# Mutations in a nanobody directed at a Hymenoscyphus protein

The target is a carboxymuconolactone decarboxylase-like domain-containing protein from Hymenoscyphus.

Target sequence: MERTPPIEPENLDEKQRPLYDAISGIMDTHYKGKFAYKTPSGAFLGPMQTLLYTPSLANTSFGLQQQLATLPGLPKLARETAILTTSVLYCNKYMQYSHGILAEANGLSNEQIALIKAGRKPDTLDTASSVAYDVATGIITQKGPLGQELWENGVRVLGREGMLALLHYVGFYSYTSVVLNGCNIEAPTHI

Starting nanobody (the binder), numbered sequentially along the chain: EVQLVESGGGLVQPGGSLRLSCAASGRTSTIESMAWFRQAPGQEREFVAGIHLIDGSTLYADSVRGRFTNSRDNSKNTLYLQMNSLRAEDTAVYYCAASPVYVGDLITKPNVYAYWGQGTLVTVSS

Folding the sequences together gives this model.
């Protein structure tokens, strides 16, 4: 059952249209040809699909996503490791699909990606990505404060700024995973 | 809806100055990024200057850096472009653009802006 079906561009209302135009321009610039974030007719898929149903929230939520990239201290490879790990821990198929592709583009090997998607930590991760995997796993599965040893090791490897960026990425993509799972958003199969 | 109206264009001598204004009206509280673009006859629209409203950060095209200054008057919902040391190659129609989302490093790209003004002509000639 589709809970928030894709909205065809011709059916957008006056609140949705400007958001669609701006977000589409951003998504096309970054991701055109990389993964399916639109249907062939131009309707958003994934997180942007659901955001159009709450347009008063959409600019703030999307703006937070854009501003995460300005946070210092978290290498791109570690960032993608954390996002992919988060998507696996929440069992979110769309984010595993899209961020598997982005993780490869940012330098994770296909073997590393396959292990992470299988719920296993690759032993070949660089130090920052290894910390990102452990912190994401710890904060999501502990259901409480992050353990002191994980915090101290994270700060030693990433610095306080990188550790905070990591936590914000895990938090944002946990939020995204909950919304997508609640709306039953699936990965595209053959778009 | 957001409407953008540019003003302040005109004829000016080389080396002179002009100040362009872009007045925003309507649902202006949703605007997160704004920019100036320009288009000379027979050329593509090019980025001039941009501003992110959340922190006031600005970016300038290399061709105008040091000569043009972007600024805002929050009380009037108005974006200004102060253009100094004008040259003949600055002759163009200048457009104001706005996005309802924070556009980050894409501030130079026309396709991230949902709202556009009608343009104001600047002519630099002796």
């Amino acid at each position: 059952m589709e809970r928030t079906p894709p909205i065809e561009p011709e059916n957008l209302d006056e609140k949705q249209r400007p958001l669609y135009d701006a977000i589409s321009g951003i998504m096309d610039t970054h991701y055109k040809g990389k993964f399916a974030y639109k249907t062939p007719s131009g309707a958003f898929l994934g997180p942007m699909q659901t955001l159009l149903y709450t347009p008063s929230l959409a600019n703030t939520s999307f703006g937070l996503q854009q501003q995460l990239a300005t946070l210092p201290g978290l290498p791109k490879l570690a960032r993608e490791t954390a996002i992919l790990t988060t998507s696996v821990l929440y069992c979110n198929k769309y984010m595993q699909y899209s961020h598997g592709i982005l993780a490869e583009a940012n330098g994770l090997s296909n073997e590393q990606i396959a292990l992470i998607k299988a719920g296993r930590k690759p032993d070949t991760l660089d130090t920052a990505s290894s910390v990102a995997y452990d912190v994401a796993t710890g904060i999501i599965t502990q259901k409480g404060p992050l353990g002191q040893e994980l915090w101290e090791n994270g700060v030693r490897v990433l610095g306080r700024e990188g550790m905070l960026a990591l936590l914000h990425y895990v938090g944002f993509y946990s939020y995204t995973s909950v919304v997508l799972n609640g709306c039953n958003i699936e990965a595209p199969t053959h778009i | 809806e957001v409407q953008l109206v540019e003003s302040g264009g005109g004829l000016v001598q080389p080396g002179g100055s002009l100040r362009l204004s872009c007045a925003a009206s309507g649902r202006t509280s949703t605007i997160e990024s704004m920019a100036w673009f320009r288009q000379a006859p027979g050329q593509e629209r090019e980025f001039v200057a941009g501003i992110h409203l959340i922190d006031g950060s600005t970016l300038y095209a290399d061709s105008v850096r040091g000569r043009f200054t972007n600024s805002r008057d929050n009380s009037k919902n108005t974006l200004y472009l102060q253009m100094n040391s004008l040259r003949a190659e600055d002759t163009a129609v200048y457009y104001c653009a706005a996005s309802p989302v924070y556009v980050g490093d894409l501030i130079t790209k026309p396709n991230v802006y949902a709202y556009w003004g009608q343009g104001t002509l600047v002519t630099v000639s002796s």

All structures and binding changes described here are computed predictions, not laboratory measurements.

Trial 1. The binder receives Ile54Arg/Val101Thr/Asn111Ser/Tyr115Ala. Its Ile54, in CDR2, grazes target Gln67. In CDR3, Val101 rests against target Asn59 and Phe62, Asn111 against Gly25, and Tyr115 against Pro18. Predicted affinity falls sharply relative to the starting design, and no reliable binding arrangement emerges. A polar hydroxyl beside Phe62 or the loss of the ring on Pro18 could be costly, but the four mutations cannot be separated.

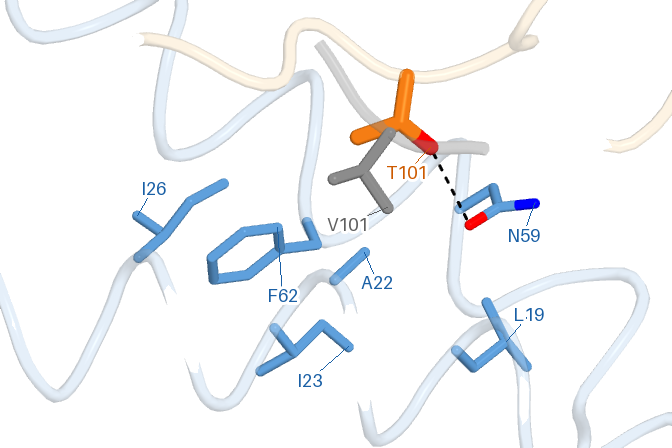
Val101Thr near target Ile23, Asn59 and Phe62, with the old side chain in gray, the new one in orange and target residues in blue. Throughout, dashed lines are the polar contacts of just the one model drawn; the text goes by what most predictions agree on, which may be fewer bonds.

Trial 2. Tyr102His/Val112Pro/Ala114Ser/Tyr115Asp alters four CDR3 residues. Tyr102 lies against target Gln67, Val112 against Ile26, and both Ala114 and Tyr115 against Pro18. Modelled binding is much weaker than that of the starting design, and the binder's position is uncertain. Polar groups may suit the nonpolar ring of Pro18 poorly, and the new proline may distort the loop.

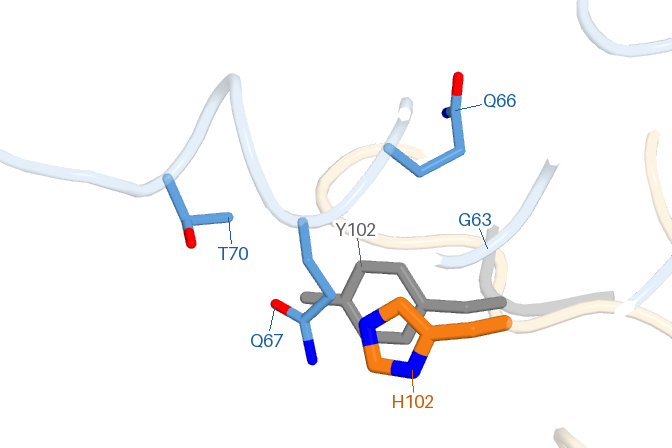
Tyr102His with target Gly63, Gln66, Gln67 and Thr70.

Trial 3. Val101Ile/Val112Ile adds one carbon each to the valine on target Asn59 and Phe62 and the valine on Ile26. The prediction is far worse than for the starting design, with no dependable complex. Both positions stay hydrophobic, so at least one probably has little room to spare.

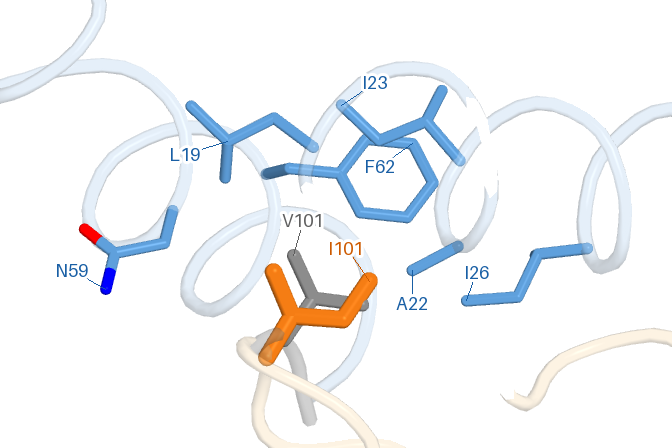
Val101Ile among target Leu19, Ala22, Ile23, Ile26, Asn59 and Phe62.

Trial 4. Tyr102Arg replaces the aromatic ring on target Gln67 with a long, positively charged side chain. The modelled complex seems about as tightly bound as the starting one, which is retained. Arg102 lies against target Gly63 instead, and binder Val101 gains contact with Ile23. An aromatic ring is apparently not essential on this largely polar stretch of helix.

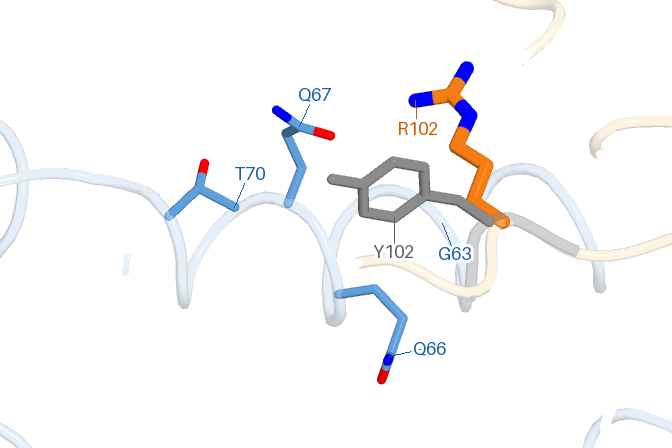
Tyr102Arg beside target Gly63, Gln66 and Gln67.

Trial 5. Tyr102Ser puts a small hydroxyl side chain in place of the same ring on target Gln67. This renders the binder less potent than the starting design in the prediction. Ser102 touches target Gly63 and forms a hydrogen bond with Gln67. That bond may not repay the loss of surface that a longer tyrosine or arginine can cover.

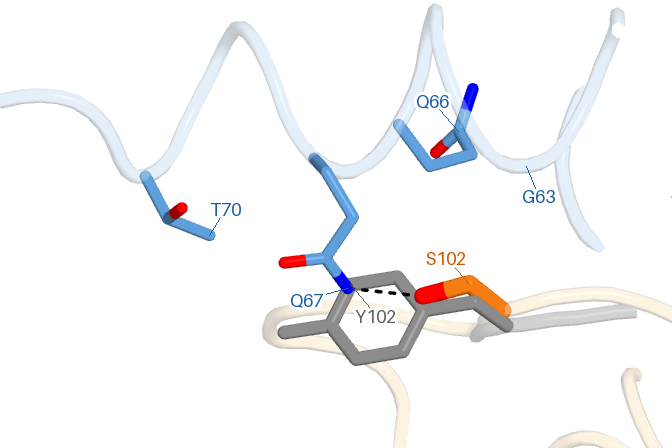
Tyr102Ser beside target Gly63, Gln66 and Gln67.

Trial 6. Ser33Ala/Ile54Ala changes a CDR1 serine with no persistent target contact and the CDR2 isoleucine that brushes Gln67. The pair is predicted to be roughly neutral for binding, and the starting design is kept. Neither alanine makes steady contact, suggesting that the original side chains contribute little directly.

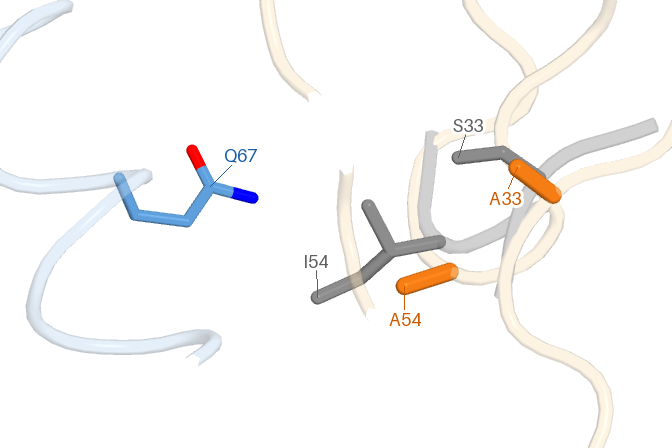
Ser33Ala and Ile54Ala, shown with target Gln67.

Trial 7. Glu32Gln removes a negative charge from a CDR1 residue in marginal contact with target Asn59. Predicted affinity increases, and this variant becomes the best design so far. Gln32 still only grazes Asn59, while binder Val101 adds contact with Ile23. That contact also appears with Tyr102Arg without a gain, so it is not a sufficient explanation. A neutral amide may be easier than a charge to shield from water at the interface edge.

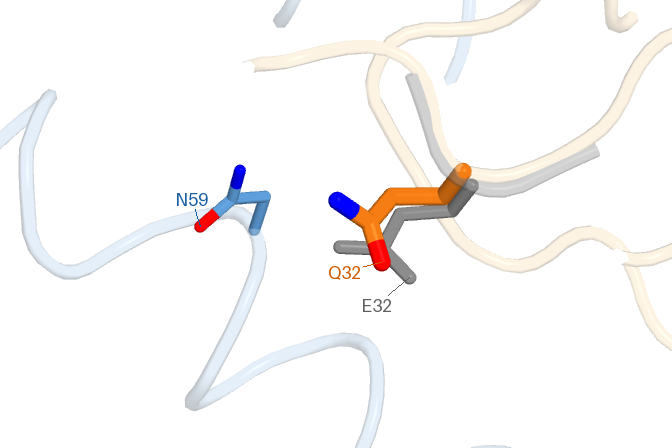
Glu32Gln next to target Asn59.

Trial 8. Ser99Gly/Val101Leu/Leu106Met/Tyr115Met is made on the Glu32Gln design. In CDR3, Ser99 skims target Ala22, Val101 meets Ile23, Asn59 and Phe62, Leu106 meets Ile26, Thr29 and His30, and Tyr115 covers Pro18. Computed binding is much weaker than that of the best design so far, and no credible placement is found. Leucine may crowd position 101, and the more flexible glycine and methionines may loosen the loop.

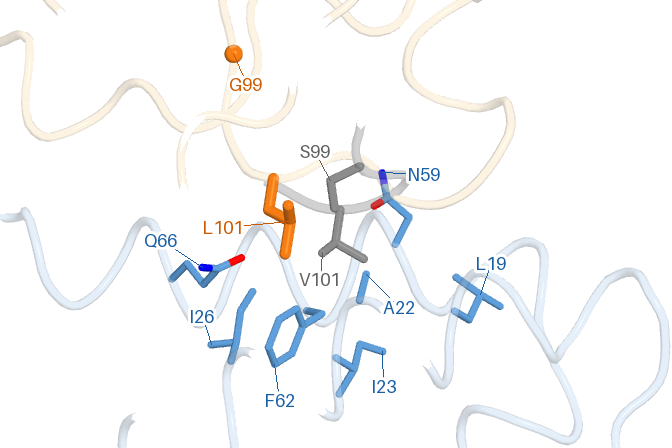
Ser99Gly and Val101Leu, with target Ala22, Ile23, Asn59 and Phe62.

Trial 9. Arg27Glu/Thr30His/Val101Trp/Leu106Trp spans CDR1 and CDR3. Binder Arg27 lightly touches target Glu14 and Lys15, and Thr30 lightly touches Asn59. Val101 sits on target Ile23, Asn59 and Phe62, and Leu106 on Ile26, Thr29 and His30. The predicted result is far worse than the best design so far, with no trustworthy complex. The tryptophans may be too bulky for these sites, though the CDR1 mutations could also contribute.

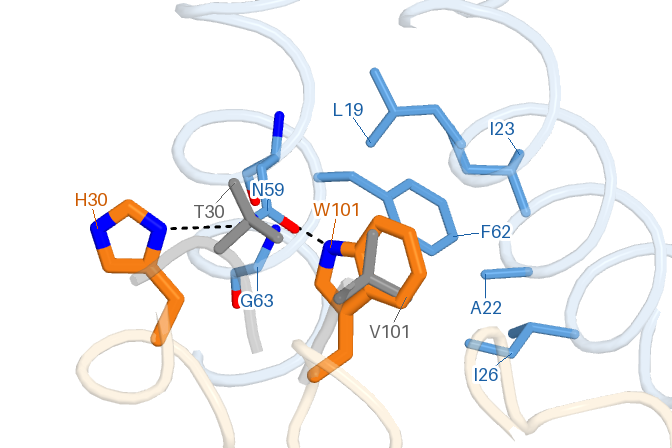
Thr30His and Val101Trp, with target Ile23, Asn59, Phe62 and Gly63.

Trial 10. Ser99His/Asn111Asp enlarges the serine at the fringe of target Ala22 and charges Asn111, which now both touches Gly25 and hydrogen-bonds to its backbone. The modelled complex seems far more loosely bound than the best design so far, and its geometry is unresolved. Aspartate cannot donate a hydrogen bond as the amide can, and histidine may crowd Ala22. Either could account for the loss.

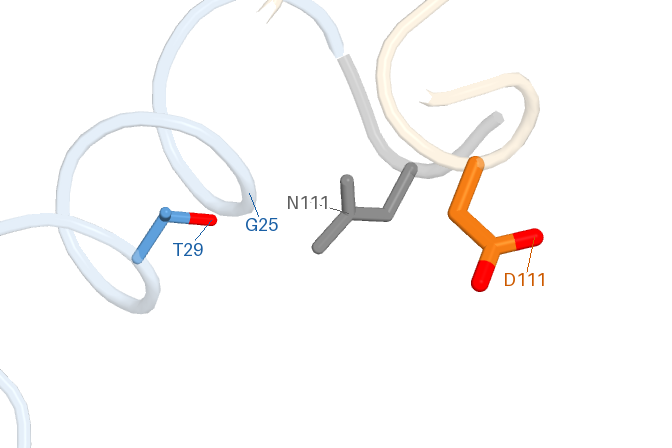
Asn111Asp with target Gly25 and Thr29.

Trial 11. Tyr102Ile/Ala114Thr introduces two branched side chains. In the best design so far, Tyr102 spans target Gln66 and Gln67, and Ala114 touches Pro18. The mutations are predicted to make the binder much less potent, leaving no reliable pose. Isoleucine may lack the reach and polar end shared by tyrosine and arginine, while threonine may fit poorly against Pro18.

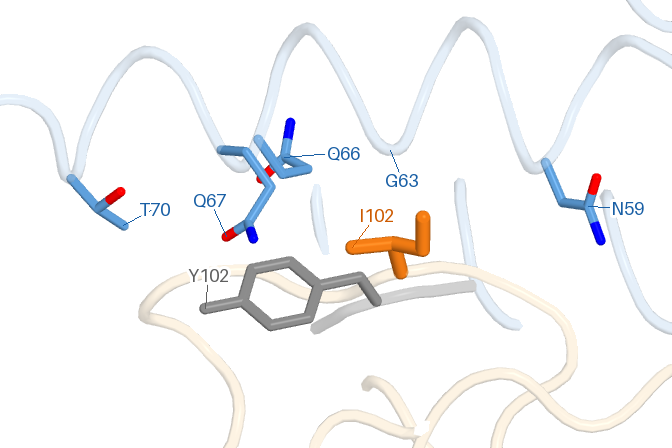
Tyr102Ile with target Asn59, Gly63, Gln66 and Gln67.

Trial 12. Val103Tyr/Asn111Leu changes the CDR3 valine lying on target Ile26 and the asparagine bonded to the Gly25 backbone. The pair is predicted to be strongly unfavorable relative to the best design so far, and the binder cannot be placed with confidence. Leucine has no side-chain hydrogen-bonding group, and tyrosine may be too large beside Ile26.

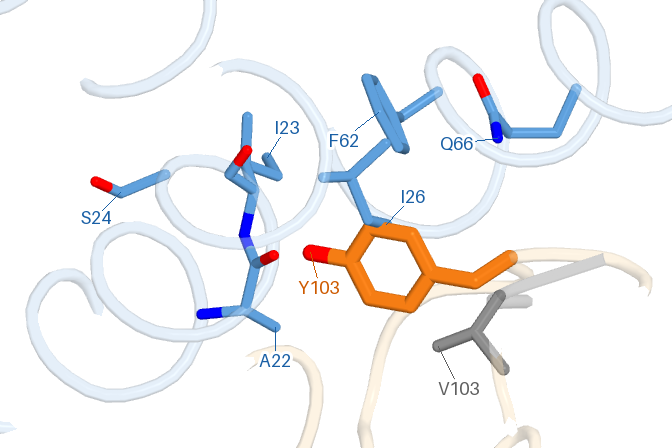
Val103Tyr, laid onto the earlier design's pose, with target Ile23, Ile26, Phe62 and Gln66.

Trial 13. Ile54Ser makes the CDR2 residue that grazes target Gln67 small and polar. Predicted affinity roughly matches that of the best design so far, which stays unchanged. Ser54 keeps the faint contact, and binder Thr30 and Pro100 gain backbone hydrogen bonds to target Asn59 without a clear benefit. Together with trial 6, this suggests that position 54 needs no large hydrophobic side chain.

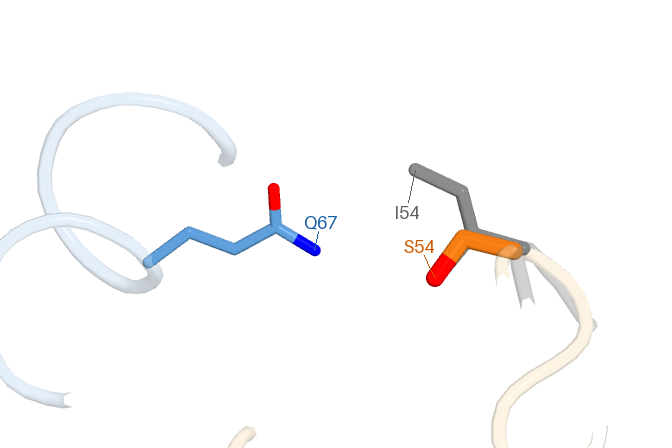
Ile54Ser near target Gln67.

Trial 14. Ser33Ala/His52Phe alters a CDR1 and a CDR2 residue, neither in steady contact with the target. Modelled binding is weaker than that of the best design so far. The new residues also make no lasting contact, but binder Val103 loses its contact with target Ile26. An indirect shift of CDR3 is plausible. Phe52 is the likelier cause, since Ser33Ala is tolerated in trial 6, but it is not tested alone.

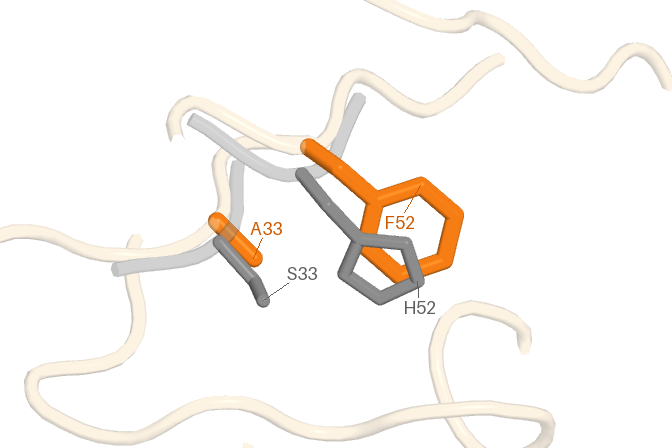
Ser33Ala and His52Phe, with no target residue close enough to be drawn.

Trial 15. His52Gln/Leu106Val changes the same noncontacting histidine and shortens the leucine on target Ile26, Thr29 and His30. The prediction is better, so both mutations join Glu32Gln in the best design so far. Val106 retains all three partners, while Gln52 has no steady contact. Binder Asp105 gains a hydrogen bond to target His30, and Lys109 comes to rest on Thr29. The compact valine may let the loop settle against this helix, although Gln52 could also act indirectly.

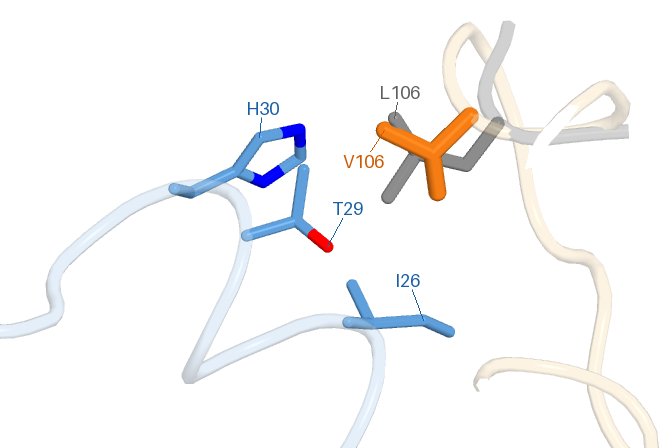
Leu106Val against target Ile26, Thr29 and His30.

Trial 16. Arg27Glu/Ile54Gln/Tyr102Ser/Val103Asn is applied to this updated design. Binder Arg27 and Ile54 brush target Lys15 and Gln67, respectively. Tyr102 lies on Gln66 and Gln67, and Val103 on Ile26. The computed complex seems much more loosely bound than the best design so far and has no well-defined arrangement. Tyr102Ser is already unfavorable alone in trial 5, and a polar asparagine against hydrophobic Ile26 may add to the cost.

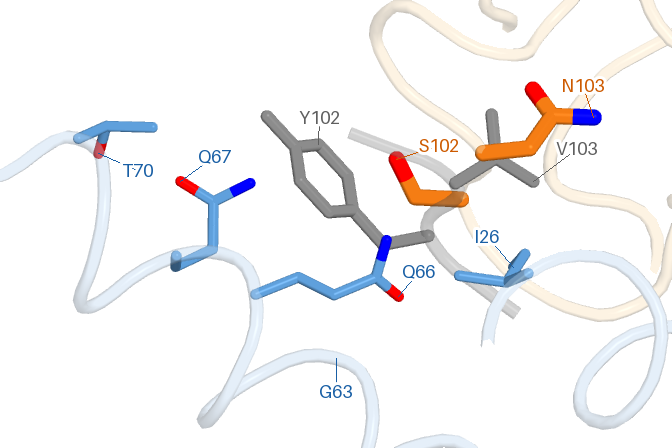
Tyr102Ser and Val103Asn, with target Ile26, Gly63, Gln66 and Gln67.

Trial 17. Val106Ile/Asn111Met enlarges the valine on target Ile26, Thr29 and His30 and replaces the asparagine on Gly25. The binder is predicted to be far less potent than the best design so far, with no dependable pose. Leucine is accommodated at 106 in earlier designs, so size alone is an unlikely explanation. The shape of isoleucine or the loss of the amide at 111 may be responsible.

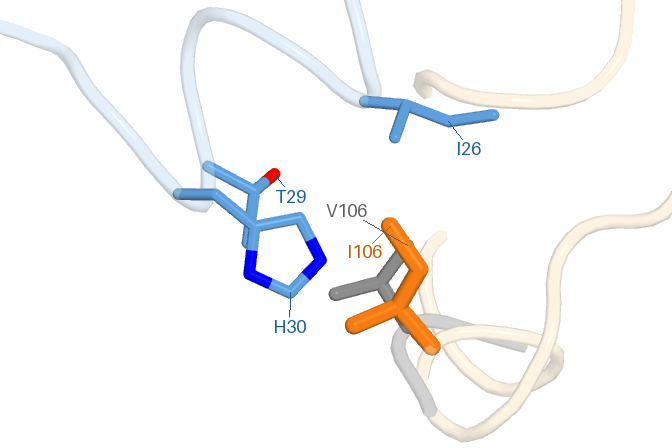
Val106Ile against target Ile26, Thr29 and His30.

Trial 18. Ser33Ala/Thr108Asp/Lys109Tyr/Pro110Ala combines one CDR1 mutation with three consecutive ones in CDR3. Of the original residues, only Lys109 makes steady contact, with target Thr29. The set is predicted to be favorable relative to the best design so far, and all four mutations are kept. Tyr109 stays on Thr29, and the other three new residues have no persistent contact. Binder Asn111 gains a hydrogen bond to Thr29, while Val112 loses a contact with Gly25. The ring may cover Thr29 better, or removing the proline may let the loop adjust, but no mutation can be credited individually.

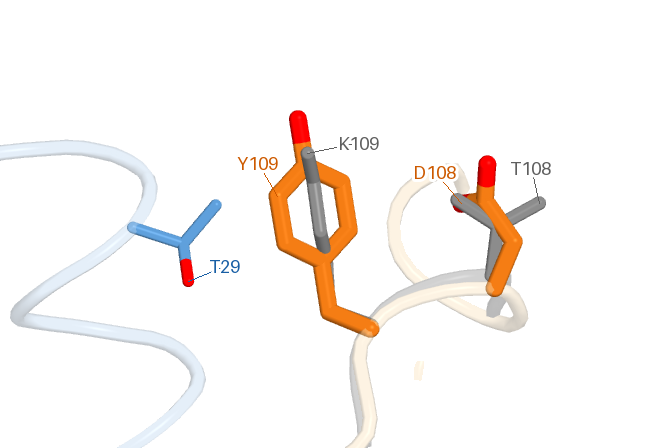
Thr108Asp and Lys109Tyr, with target Thr29.

The best design overall is that of trial 18, carrying Glu32Gln/Ser33Ala/His52Gln/Leu106Val/Thr108Asp/Lys109Tyr/Pro110Ala. It is predicted to bind far better than the starting design, with a confidently modelled interface.

Final sequence: EVQLVESGGGLVQPGGSLRLSCAASGRTSTIQAMAWFRQAPGQEREFVAGIQLIDGSTLYADSVRGRFTNSRDNSKNTLYLQMNSLRAEDTAVYYCAASPVYVGDVIDYANVYAYWGQGTLVTVSS

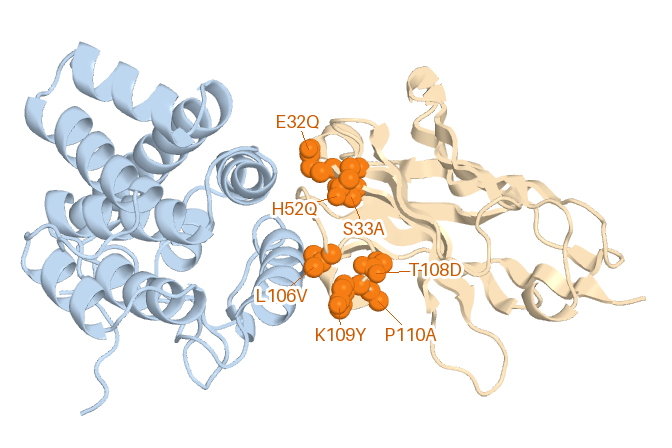
The whole final complex, with the target in pale blue, the binder in pale orange and side chains that differ from the start as orange spheres.

For this target, the predictions favor a binder whose CDR3 fits closely against two helical stretches, Pro18 to His30 and Asn59 to Gln67. Compact nonpolar residues form the center. Binder Pro100 covers target Pro18, Leu19 and Ala22, and its backbone hydrogen-bonds to Asn59. Val101 meets Ile23, Asn59 and Phe62, while Val103, Val106 and Val112 surround Ile26. Ala114 and Tyr115 complete the cover on Pro18.

Around this center, the predictions favor a long side chain with a polar end, tyrosine or arginine, at binder position 102. The best design also has Asp105 hydrogen-bonded to target His30, Tyr109 against Thr29, and Asn111 touching Gly25 and bonded to Thr29. At the edge, glutamine is preferred to glutamate at binder position 32, and position 54 tolerates small residues.

The predictions argue against serine at 102 and, less directly, phenylalanine at 52. Every variant that replaces Val101, Val103, Asn111, Val112, Ala114 or Tyr115 fares much worse in the models. Each carries several mutations, so these residues are best preserved, although none is shown to be individually indispensable.